Researcher: The target is a CoA-binding domain-containing protein: MADMETIQNLIDKALDECTIAIVGLSPRIDRPSNEVARYLREVGYRIIPVNPLEKEILGERSYSALEEIAEPIGVVNIFKRPGEVEPVVKSAILIGAKYVWMQEGIVNDGAAEIAVSEGLIAIMDRCIKKEHEARAYRLKSGI

The starting antibody Fv, numbered sequentially along each chain, is: VH: QITLKESGPTLVKPTQTLTLTCTFSGFRITPTSGNASWIRQPPGKALEWLASINAFDMKKYNPSLKSRLTVTKDTSKNQVVLTMTNMDPVDTATYYCARKALQYFAYWGQGTLVTVSS VL: DIQMTQSPSSLSTSVGDRVTITCRASQDISNFFAWYQQKPGKAPKLLIYDADDLESGVASRFSGSGSGTDFTFTISSLQPEDVATYFCQQNVFGLYTFGQGTKLEIK

Backbone model:
Amino acid sequence: MADMETIQNLIDKALDECTIAIVGLSPRIDRPSNEVARYLREVGYRIIPVNPLEKEILGERSYSALEEIAEPIGVVNIFKRPGEVEPVVKSAILIGAKYVWMQEGIVNDGAAEIAVSEGLIAIMDRCIKKEHEARAYRLKSGI
Amino acid sequence: QITLKESGPTLVKPTQTLTLTCTFSGFRITPTSGNASWIRQPPGKALEWLASINAFDMKKYNPSLKSRLTVTKDTSKNQVVLTMTNMDPVDTATYYCARKALQYFAYWGQGTLVTVSS
Amino acid sequence: DIQMTQSPSSLSTSVGDRVTITCRASQDISNFFAWYQQKPGKAPKLLIYDADDLESGVASRFSGSGSGTDFTFTISSLQPEDVATYFCQQNVFGLYTFGQGTKLEIK
């Protein structure tokens, strides 16, 4: 990646994707993953839950694995402990996703390096809701 | 700067096995790192994807050619190797290796023409 | 299996003209789509990724649009160096299918 392409530019490109798979999405309305999913759906994204313990979340079919999804996935948004991220990145690579996005508090440099070596973009320790809100503010303000 | 270079025979007889090598510069191919793909182009015709190998030695093949293709890494030589069995004159093409960046084939070798004839 | 159909197969036009090439996917591929340029005797060069994003170093006269099944590539003002074959490509599910190509020539 050239020095002229910033993390902010990569985040903005990720936010332009249409479909987001949310790995580790909780059905509990008080959990951060559920709040983020509700926000993303409200602002127009297609949300696909990935949680093997649930059949349905937020009115959408929940899949037990990324590999079961039969439509293009732009962003794989990850709500998993750092030690559980690498298998999700491998599945994201296999299904041809473009971005792997580890949520706030989630860092795994090894998994990110694997994603980048496969031509994906890895975003770590960032809340996709907060980034979407910040971008919307910048576009409204002309900044 | 990442560069790729294809090498191998330029002439192969029908029924023989083709082995092509892609050598990387500016990037290290490891068992857990690096991607490469093989794409061919018959003279004057469309590009056809053949095979890809990823960071976990997981492989994908063009379904119509899968029984004839093998792709592997040779990390000691920083290379990816394609083997294609039972060559036929219709397999005459320029063979390219490529690497993905940002999900698309952004890096291409110069290609090597392989002619299959008696 | 996702098929990509380009139109036209060939095109001959004048320097300065606007050029339009289309590509249709056999099913919805969202924006998992790219355009490549290939000059005679050379490897393909990525021009446009994600349907409408220009690759670094590509001239601004090139543009792309579309999503889903219908995609368009445009050269706003044809230059002599744009003589090439142009290919579209899909990459859904980590599988790759190219269009048959459009050969662009100058009258």
């Amino acid at each position: 990646m050239a020095d002229m392409e910033t993390i902010q530019n990569l985040i903005d490109k990720a936010l332009d994707e249409c479909t987001i798979a949310i790995v580790g999405l909780s059905p509990r309305i008080d959990r951060p993953s559920n709040e983020v999913a509700r926000y993303l759906r409200e602002v127009g994204y297609r949300i696909i839950p990935v949680n093997p313990l649930e059949k349905e979340i937020l009115g959408e079919r929940s899949y037990s694995a990324l590999e079961e999804i039969a439509e293009p996935i732009g962003v794989v948004n990850i709500f998993k402990r750092p030690g559980e991220v690498e298998p999700v990145v491998k599945s994201a690579i296999l299904i041809g996703a473009k971005y792997v996005w580890m949520q706030e508090g989630i860092v795994n440099d090894g998994a990110a390096e694997i994603a980048v070596s496969e031509g994906l973009i890895a975003i770590m320790d960032r809340c996709i809701k907060k980034e979407h809100e910040a971008r919307a503010y910048r576009l409204k303000s002309g900044i | 700067q990442i560069t790729l270079k294809e090498s191998g025979p330029t002439l192969v007889k029908p029924t023989q096995t083709l082995t092509l090598t892609c050598t990387f510069s500016g990037f290290r191919i490891t068992p857990t790192s690096g991607n490469a793909s093989w794409i061919r182009q018959p003279p004057g015709k469309a590009l056809e994807w053949l095979a890809s190998i990823n960071a976990f030695d997981m492989k994908k093949y063009n379904p119509s050619l899968k029984s004839r293709l093998t792709v592997t890494k040779d990390t000691s030589k920083n290379q990816v190797v394609l083997t294609m069995t039972n060559m036929d004159p219709v397999d005459t093409a320029t063979y390219y290796c490529a690497r993905k960046a940002l999900q698309y084939f952004a890096y291409w070798g110069q290609g090597t023409l392989v002619t299959v004839s008696s | 299996d996702i098929q990509m159909t380009q139109s036209p197969s060939s095109l001959s036009t004048s320097v300065g003209d606007r050029v339009t090439i289309t590509c249709r996917a056999s099913q919805d591929i969202s924006n998992f789509f790219a355009w490549y340029q290939q000059k005679p005797g050379k490897a393909p060069k990525l021009l446009i990724y994600d349907a409408d994003d220009l690759e670094s170093g590509v001239a601004s006269r090139f543009s792309g649009s579309g999503s889903g099944t219908d995609f368009t590539f445009t050269i706003s003002s044809l230059q002599p160096e744009d003589v090439a074959t142009y290919f579209c490509q899909q990459n859904v599910f980590g599988l790759y299918t190219f269009g048959q190509g459009t050969k662009l020539e100058i009258k």

Modeller: Every structure and binding outcome here is computed rather than measured.

Researcher: VL serine 30, in CDR-L1, rests against target Pro72. What happens to binding when it becomes methionine?

Modeller: Predicted binding stays level, so the starting design remains the template. Methionine keeps Pro72 and reaches target Thr19, apparently to little benefit.

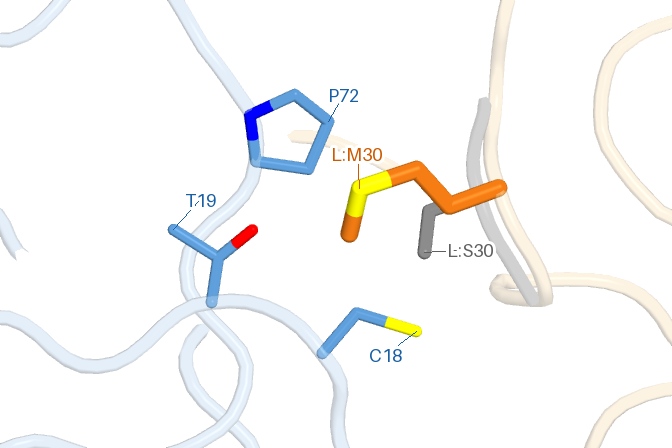
VL serine 30 (gray) to methionine (orange), with target Cys18, Thr19 and Pro72 (blue). Only one of the repeated predictions is pictured each time, with dashes for its possible hydrogen bonds; some don't hold up in repeat predictions, and the text doesn't count them.

Researcher: VL Asp50, in CDR-L2, forms a salt bridge with target Lys98 but lies near the like-charged Glu17. Does aspartate 50 to alanine outperform the template?

Modeller: No, it is predicted to do far worse, and no reliable pose emerges. Losing the bridge and its packing probably outweighs any relief from repulsion.

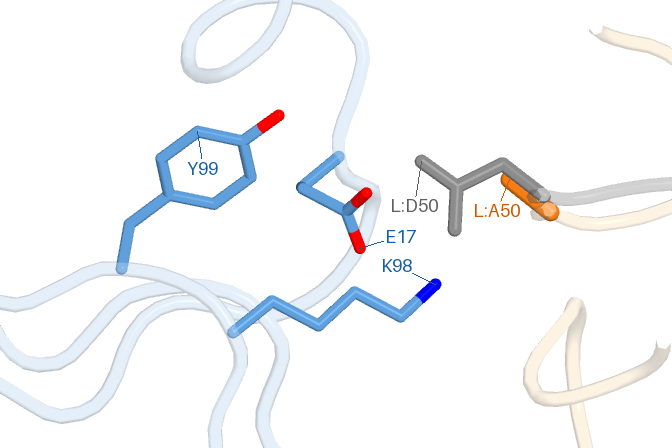
VL aspartate 50 to alanine, with target Glu17, Lys98 and Tyr99.

Researcher: VL Phe32 lies against target Pro72, Ile73 and Lys98, and VL Phe93 against Ala70 and Glu71. Would phenylalanine 32 to leucine with phenylalanine 93 to tyrosine strengthen binding?

Modeller: No, predicted binding weakens sharply. The binder cannot be placed with confidence, and neither substitution can be blamed alone.

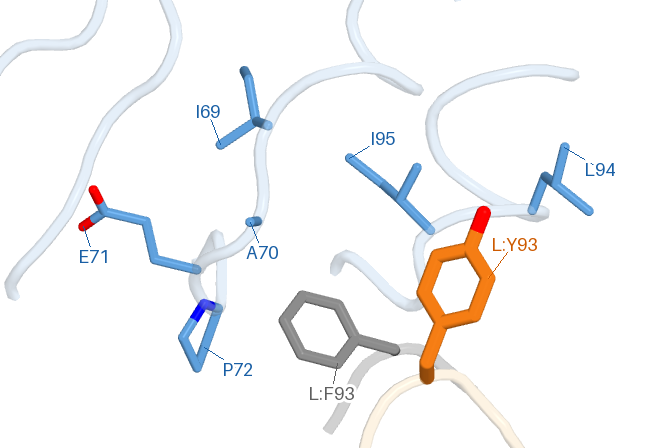
VL phenylalanine 93 to tyrosine, with target Ala70, Glu71 and Pro72.

Researcher: VL Asn31, in CDR-L1, hydrogen-bonds to target Glu17 and Lys98. What does asparagine 31 to tyrosine do?

Modeller: Binding is expected to stay level. Tyrosine keeps a bond to Glu17, loses those to Lys98, and adds packing and a backbone bond at target Cys18, while VH contacts shift. The gains and losses may cancel.

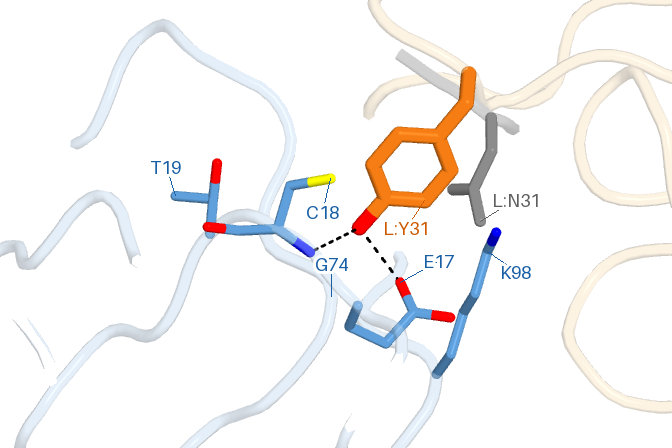
VL asparagine 31 to tyrosine, with target Glu17, Cys18 and Lys98.

Researcher: VH Ala55, in CDR-H2, touches target Glu118 and bonds to it through its own backbone. Does alanine 55 to aspartate beat the template?

Modeller: No, it underperforms in the prediction. Aspartate gains a hydrogen bond to target Ser117 but puts negative charge beside Glu118, a likely penalty. VH Asn54 and VH Arg99 also lose contacts.

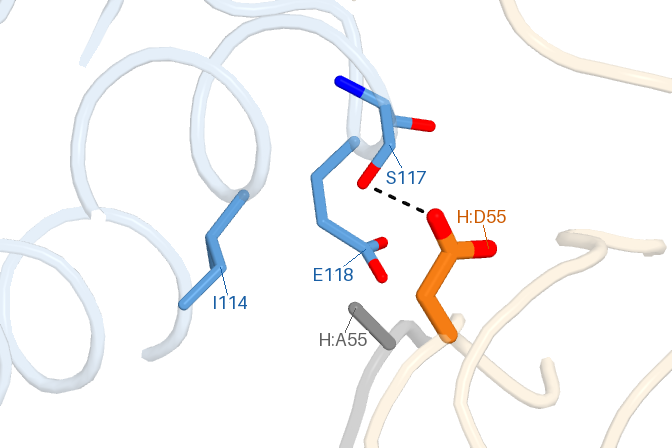
VH alanine 55 to aspartate, with target Ile114, Ser117 and Glu118.

Researcher: Returning to the ring against target Pro72, Ile73 and Lys98, would VL phenylalanine 32 to threonine alone strengthen binding?

Modeller: No, computed binding is far weaker, with no dependable pose. Threonine is probably too small to cover that surface.

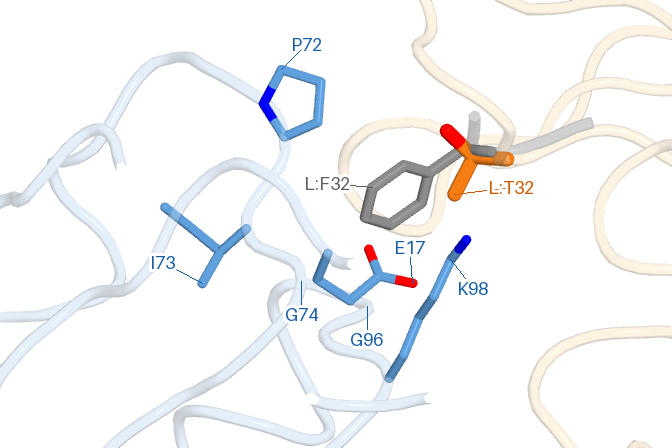
VL phenylalanine 32 to threonine, with target Pro72, Ile73 and Lys98.

Researcher: VH Pro31, in CDR-H1, makes no lasting target contact. What happens with proline 31 to glutamate?

Modeller: Predicted binding improves, and this design becomes the template. Glutamate makes no lasting contact either, but the VH Asn35 backbone gains a bond to target Glu118, while the VL Asn31 backbone loses one to Lys98. Removing proline may let the loop settle differently, though the contacts alone do not explain the gain.

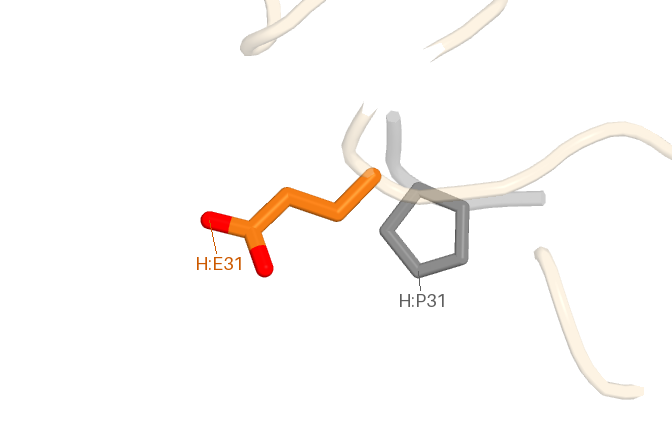
VH proline 31 to glutamate, with no target residue near enough to draw.

Researcher: VH Ile29 has no consistent contact, while VH Phe56, in CDR-H2, meets target Glu86, Lys90 and Ile114. Does isoleucine 29 to leucine with phenylalanine 56 to leucine outperform the template?

Modeller: No, it is predicted to underperform. VH Leu56 retains only Ile114, and the bonds around target Glu118 rearrange. Losing the ring's reach is a plausible cause, but the other substitution may contribute.

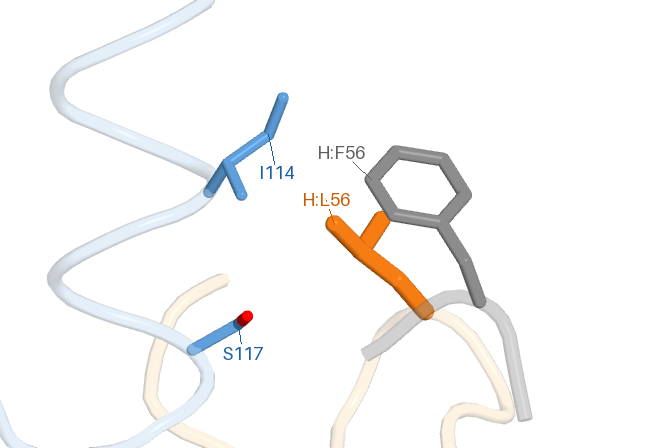
VH phenylalanine 56 to leucine, the old binder overlaid on the new pose, with target Ile114 and Ser117.

Researcher: VL Phe93, in CDR-L3, now covers target Ala70, Glu71 and Pro72. Would phenylalanine 93 to asparagine strengthen binding?

Modeller: No, modelled binding weakens. Asparagine bonds to the Ala70 backbone, which apparently cannot repay the lost packing.

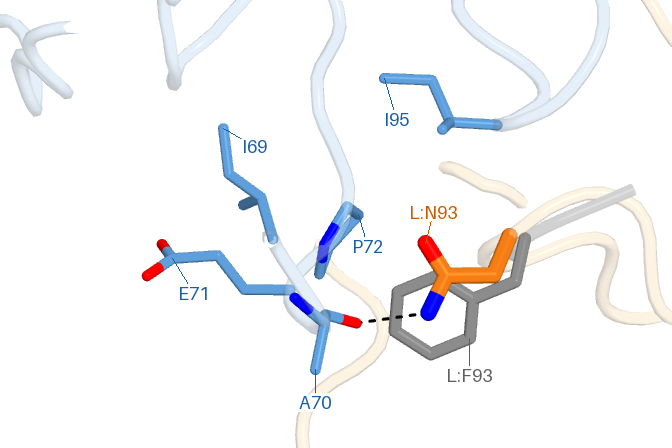
VL phenylalanine 93 to asparagine, with target Ala70, Glu71 and Pro72.

Researcher: VH Asn54, in CDR-H2, sits against target Ile93. What follows from asparagine 54 to glutamine?

Modeller: Predicted binding improves, and the substitution joins the template. Glutamine still touches Ile93. Among other shifts, VL Asn31 regains its backbone bond to target Lys98, and VL Tyr49 bonds to target Lys13. The longer side chain may seat the whole Fv better.

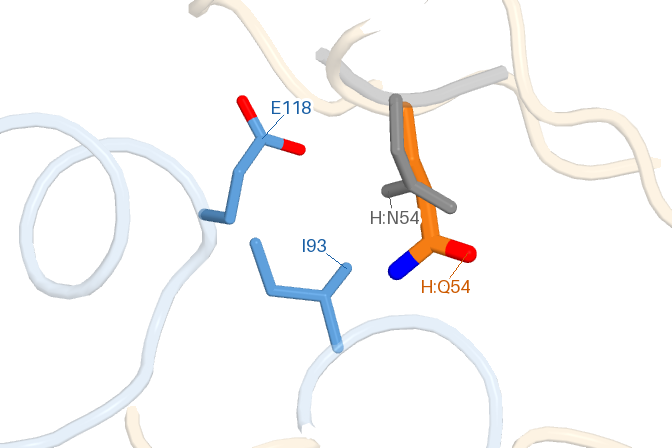
VH asparagine 54 to glutamine, with target Ile93 and Glu118.

Researcher: VL Asp53, in CDR-L2, forms a salt bridge with target Lys13. Is aspartate 53 to tyrosine better than the template?

Modeller: No, predicted performance is on par, so aspartate stays. Tyrosine lies along Lys13 and hydrogen-bonds to target Asp16, perhaps offsetting the loss of both the bridge and a bond from VH Tyr104 to target Lys98.

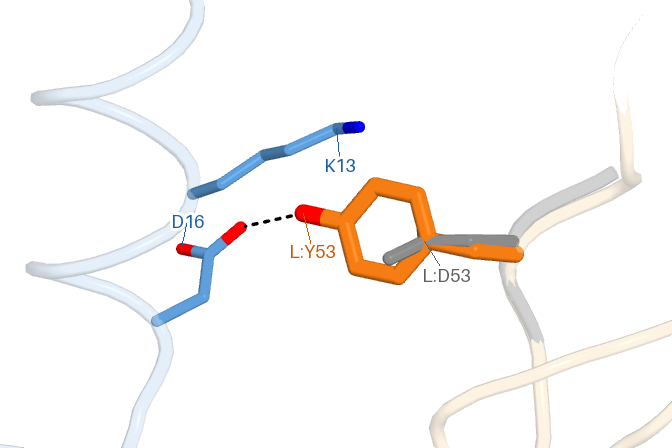
VL aspartate 53 to tyrosine, with target Lys13 and Asp16.

Researcher: VH Phe27 only grazes target Ser117, as VH Ala101, in CDR-H3, does target Gly119. Would phenylalanine 27 to threonine with alanine 101 to aspartate strengthen binding?

Modeller: No, it is expected to weaken. The aspartate touches target Met1, the threonine makes no stable contact, and VH Thr32, Phe56 and Arg99 each lose an interaction. Either substitution might disturb the loops.

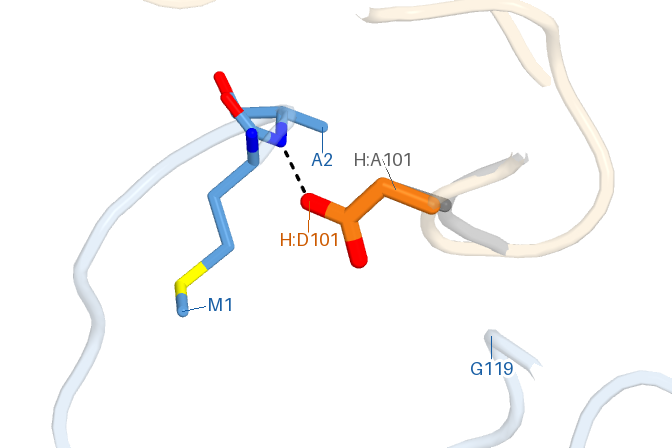
VH alanine 101 to aspartate, with target Met1, Ala2 and Gly119.

Researcher: VL Phe32 touches the target's positive Lys98 as well as Pro72 and Ile73. What happens with phenylalanine 32 to glutamate?

Modeller: Predicted binding deteriorates greatly. Glutamate forms a salt bridge with Lys98 but loses Ile73 and approaches the negative target Glu17, and three hydrogen bonds vanish elsewhere. A charge pair seems a poor replacement for the ring's broad packing.

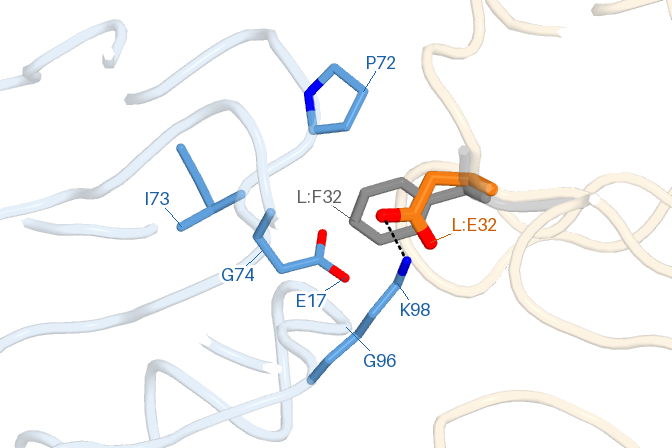
VL phenylalanine 32 to glutamate, with target Glu17, Pro72, Ile73 and Lys98.

Researcher: The VH Gly34 backbone bonds to target Glu118, and VL Phe93 contacts target Ala70 and Glu71. Does glycine 34 to alanine with phenylalanine 93 to leucine outperform the template?

Modeller: Yes, it is predicted to, and both are carried forward. Each position keeps its contacts, and the VH Asn35 backbone regains a bond to Glu118. Alanine may steady CDR-H1 while leucine preserves nonpolar packing, but their contributions cannot be separated.

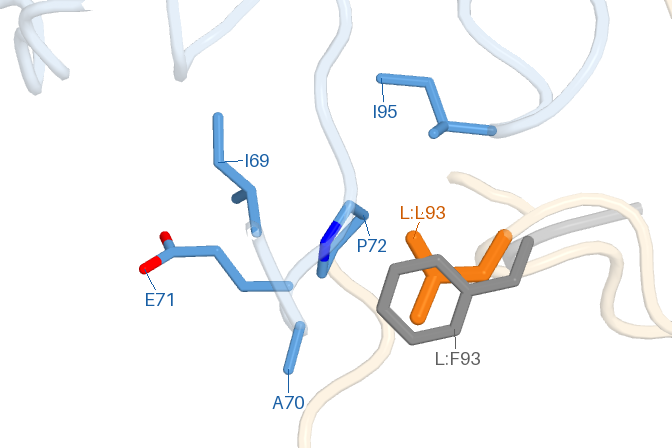
VL phenylalanine 93 to leucine, with target Ala70, Glu71 and Pro72.

Researcher: At the salt bridge to target Lys98, would VL aspartate 50 to glutamine strengthen binding?

Modeller: No, computed binding weakens. Glutamine still touches Lys98 but cannot pair with its charge. Together with the alanine design, this suggests that the bridge matters.

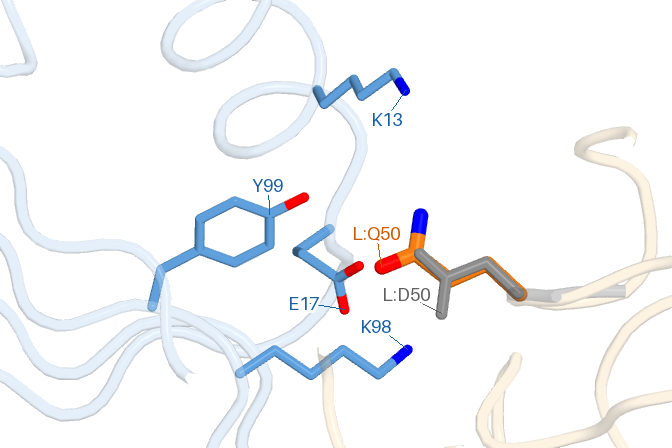
VL aspartate 50 to glutamine, with target Lys13, Glu17 and Lys98.

Researcher: VH Asn35, in CDR-H1, hydrogen-bonds to target Glu118 and the Ser117 backbone. What does asparagine 35 to tyrosine do?

Modeller: Predicted binding deteriorates. Tyrosine merely brushes Glu118, and VH Thr32 loses its bond to Ser117, although VH Ser33 gains one. The ring is probably too bulky for this close polar network.

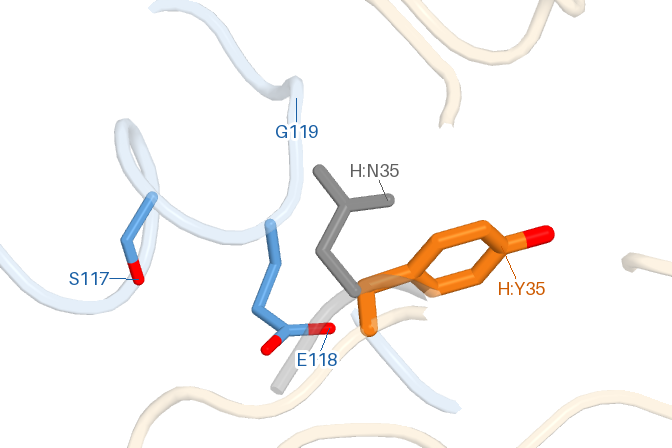
VH asparagine 35 to tyrosine, with target Ser117, Glu118 and Gly119.

Researcher: VL Asn31 still bonds to target Glu17 and Lys98. Does asparagine 31 to glutamate beat the template?

Modeller: No, it is predicted to fall behind. Only a faint contact with Lys98 remains. Unlike asparagine and tyrosine, the charged glutamate cannot donate a side-chain hydrogen bond to Glu17, and it probably repels it.

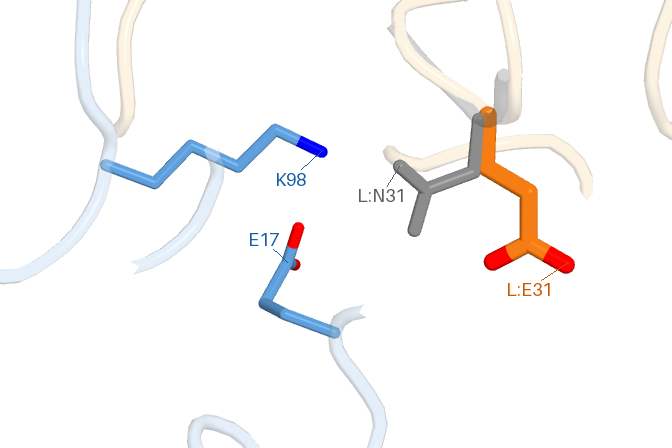
VL asparagine 31 to glutamate, with target Glu17 and Lys98.

Researcher: Which design is best overall?

Modeller: The one combining VH proline 31 to glutamate, glycine 34 to alanine and asparagine 54 to glutamine with VL phenylalanine 93 to leucine. It has a confidently modelled interface and is predicted to bind far better than the start: VH: QITLKESGPTLVKPTQTLTLTCTFSGFRITETSANASWIRQPPGKALEWLASIQAFDMKKYNPSLKSRLTVTKDTSKNQVVLTMTNMDPVDTATYYCARKALQYFAYWGQGTLVTVSS VL: DIQMTQSPSSLSTSVGDRVTITCRASQDISNFFAWYQQKPGKAPKLLIYDADDLESGVASRFSGSGSGTDFTFTISSLQPEDVATYFCQQNVLGLYTFGQGTKLEIK

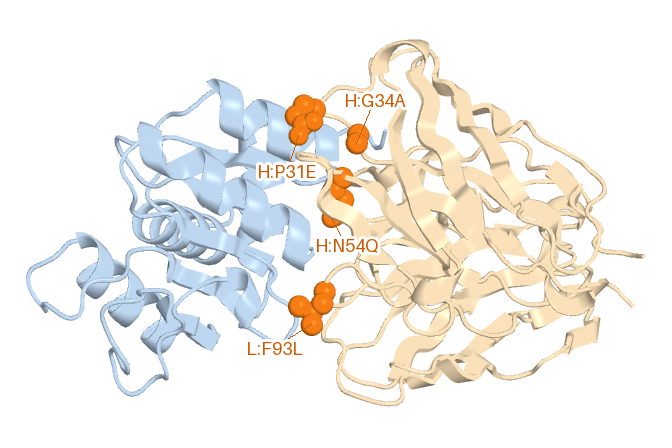
The final complex, with the target pale blue, the binder pale orange and the substituted side chains as orange spheres.

Researcher: What does this target want from a binder?

Modeller: Around target Lys98, the predictions favor an aromatic ring at VL 32, aspartate at VL 50, and a hydrogen-bond donor at VL 31 facing Glu17. They favor a nonpolar leucine or phenylalanine at VL 93 against target Ala70 and Glu71.

At target Ser117 and Glu118, they favor compact, neutral residues such as VH Asn35 and VH Ala55. Nearby, glutamine at VH 54 suits target Ile93, and phenylalanine probably suits VH 56. VH Met58 and Lys60 meet target Leu94, and VH Leu102 and Gln103 pair with the Gly119 backbone, though these positions are untested.

The predictions disfavor new negative charge beside target Glu17 or Glu118, bulk at VH 35, and trading broad packing for a single polar bond. The gains come with modest substitutions that largely preserve these contacts.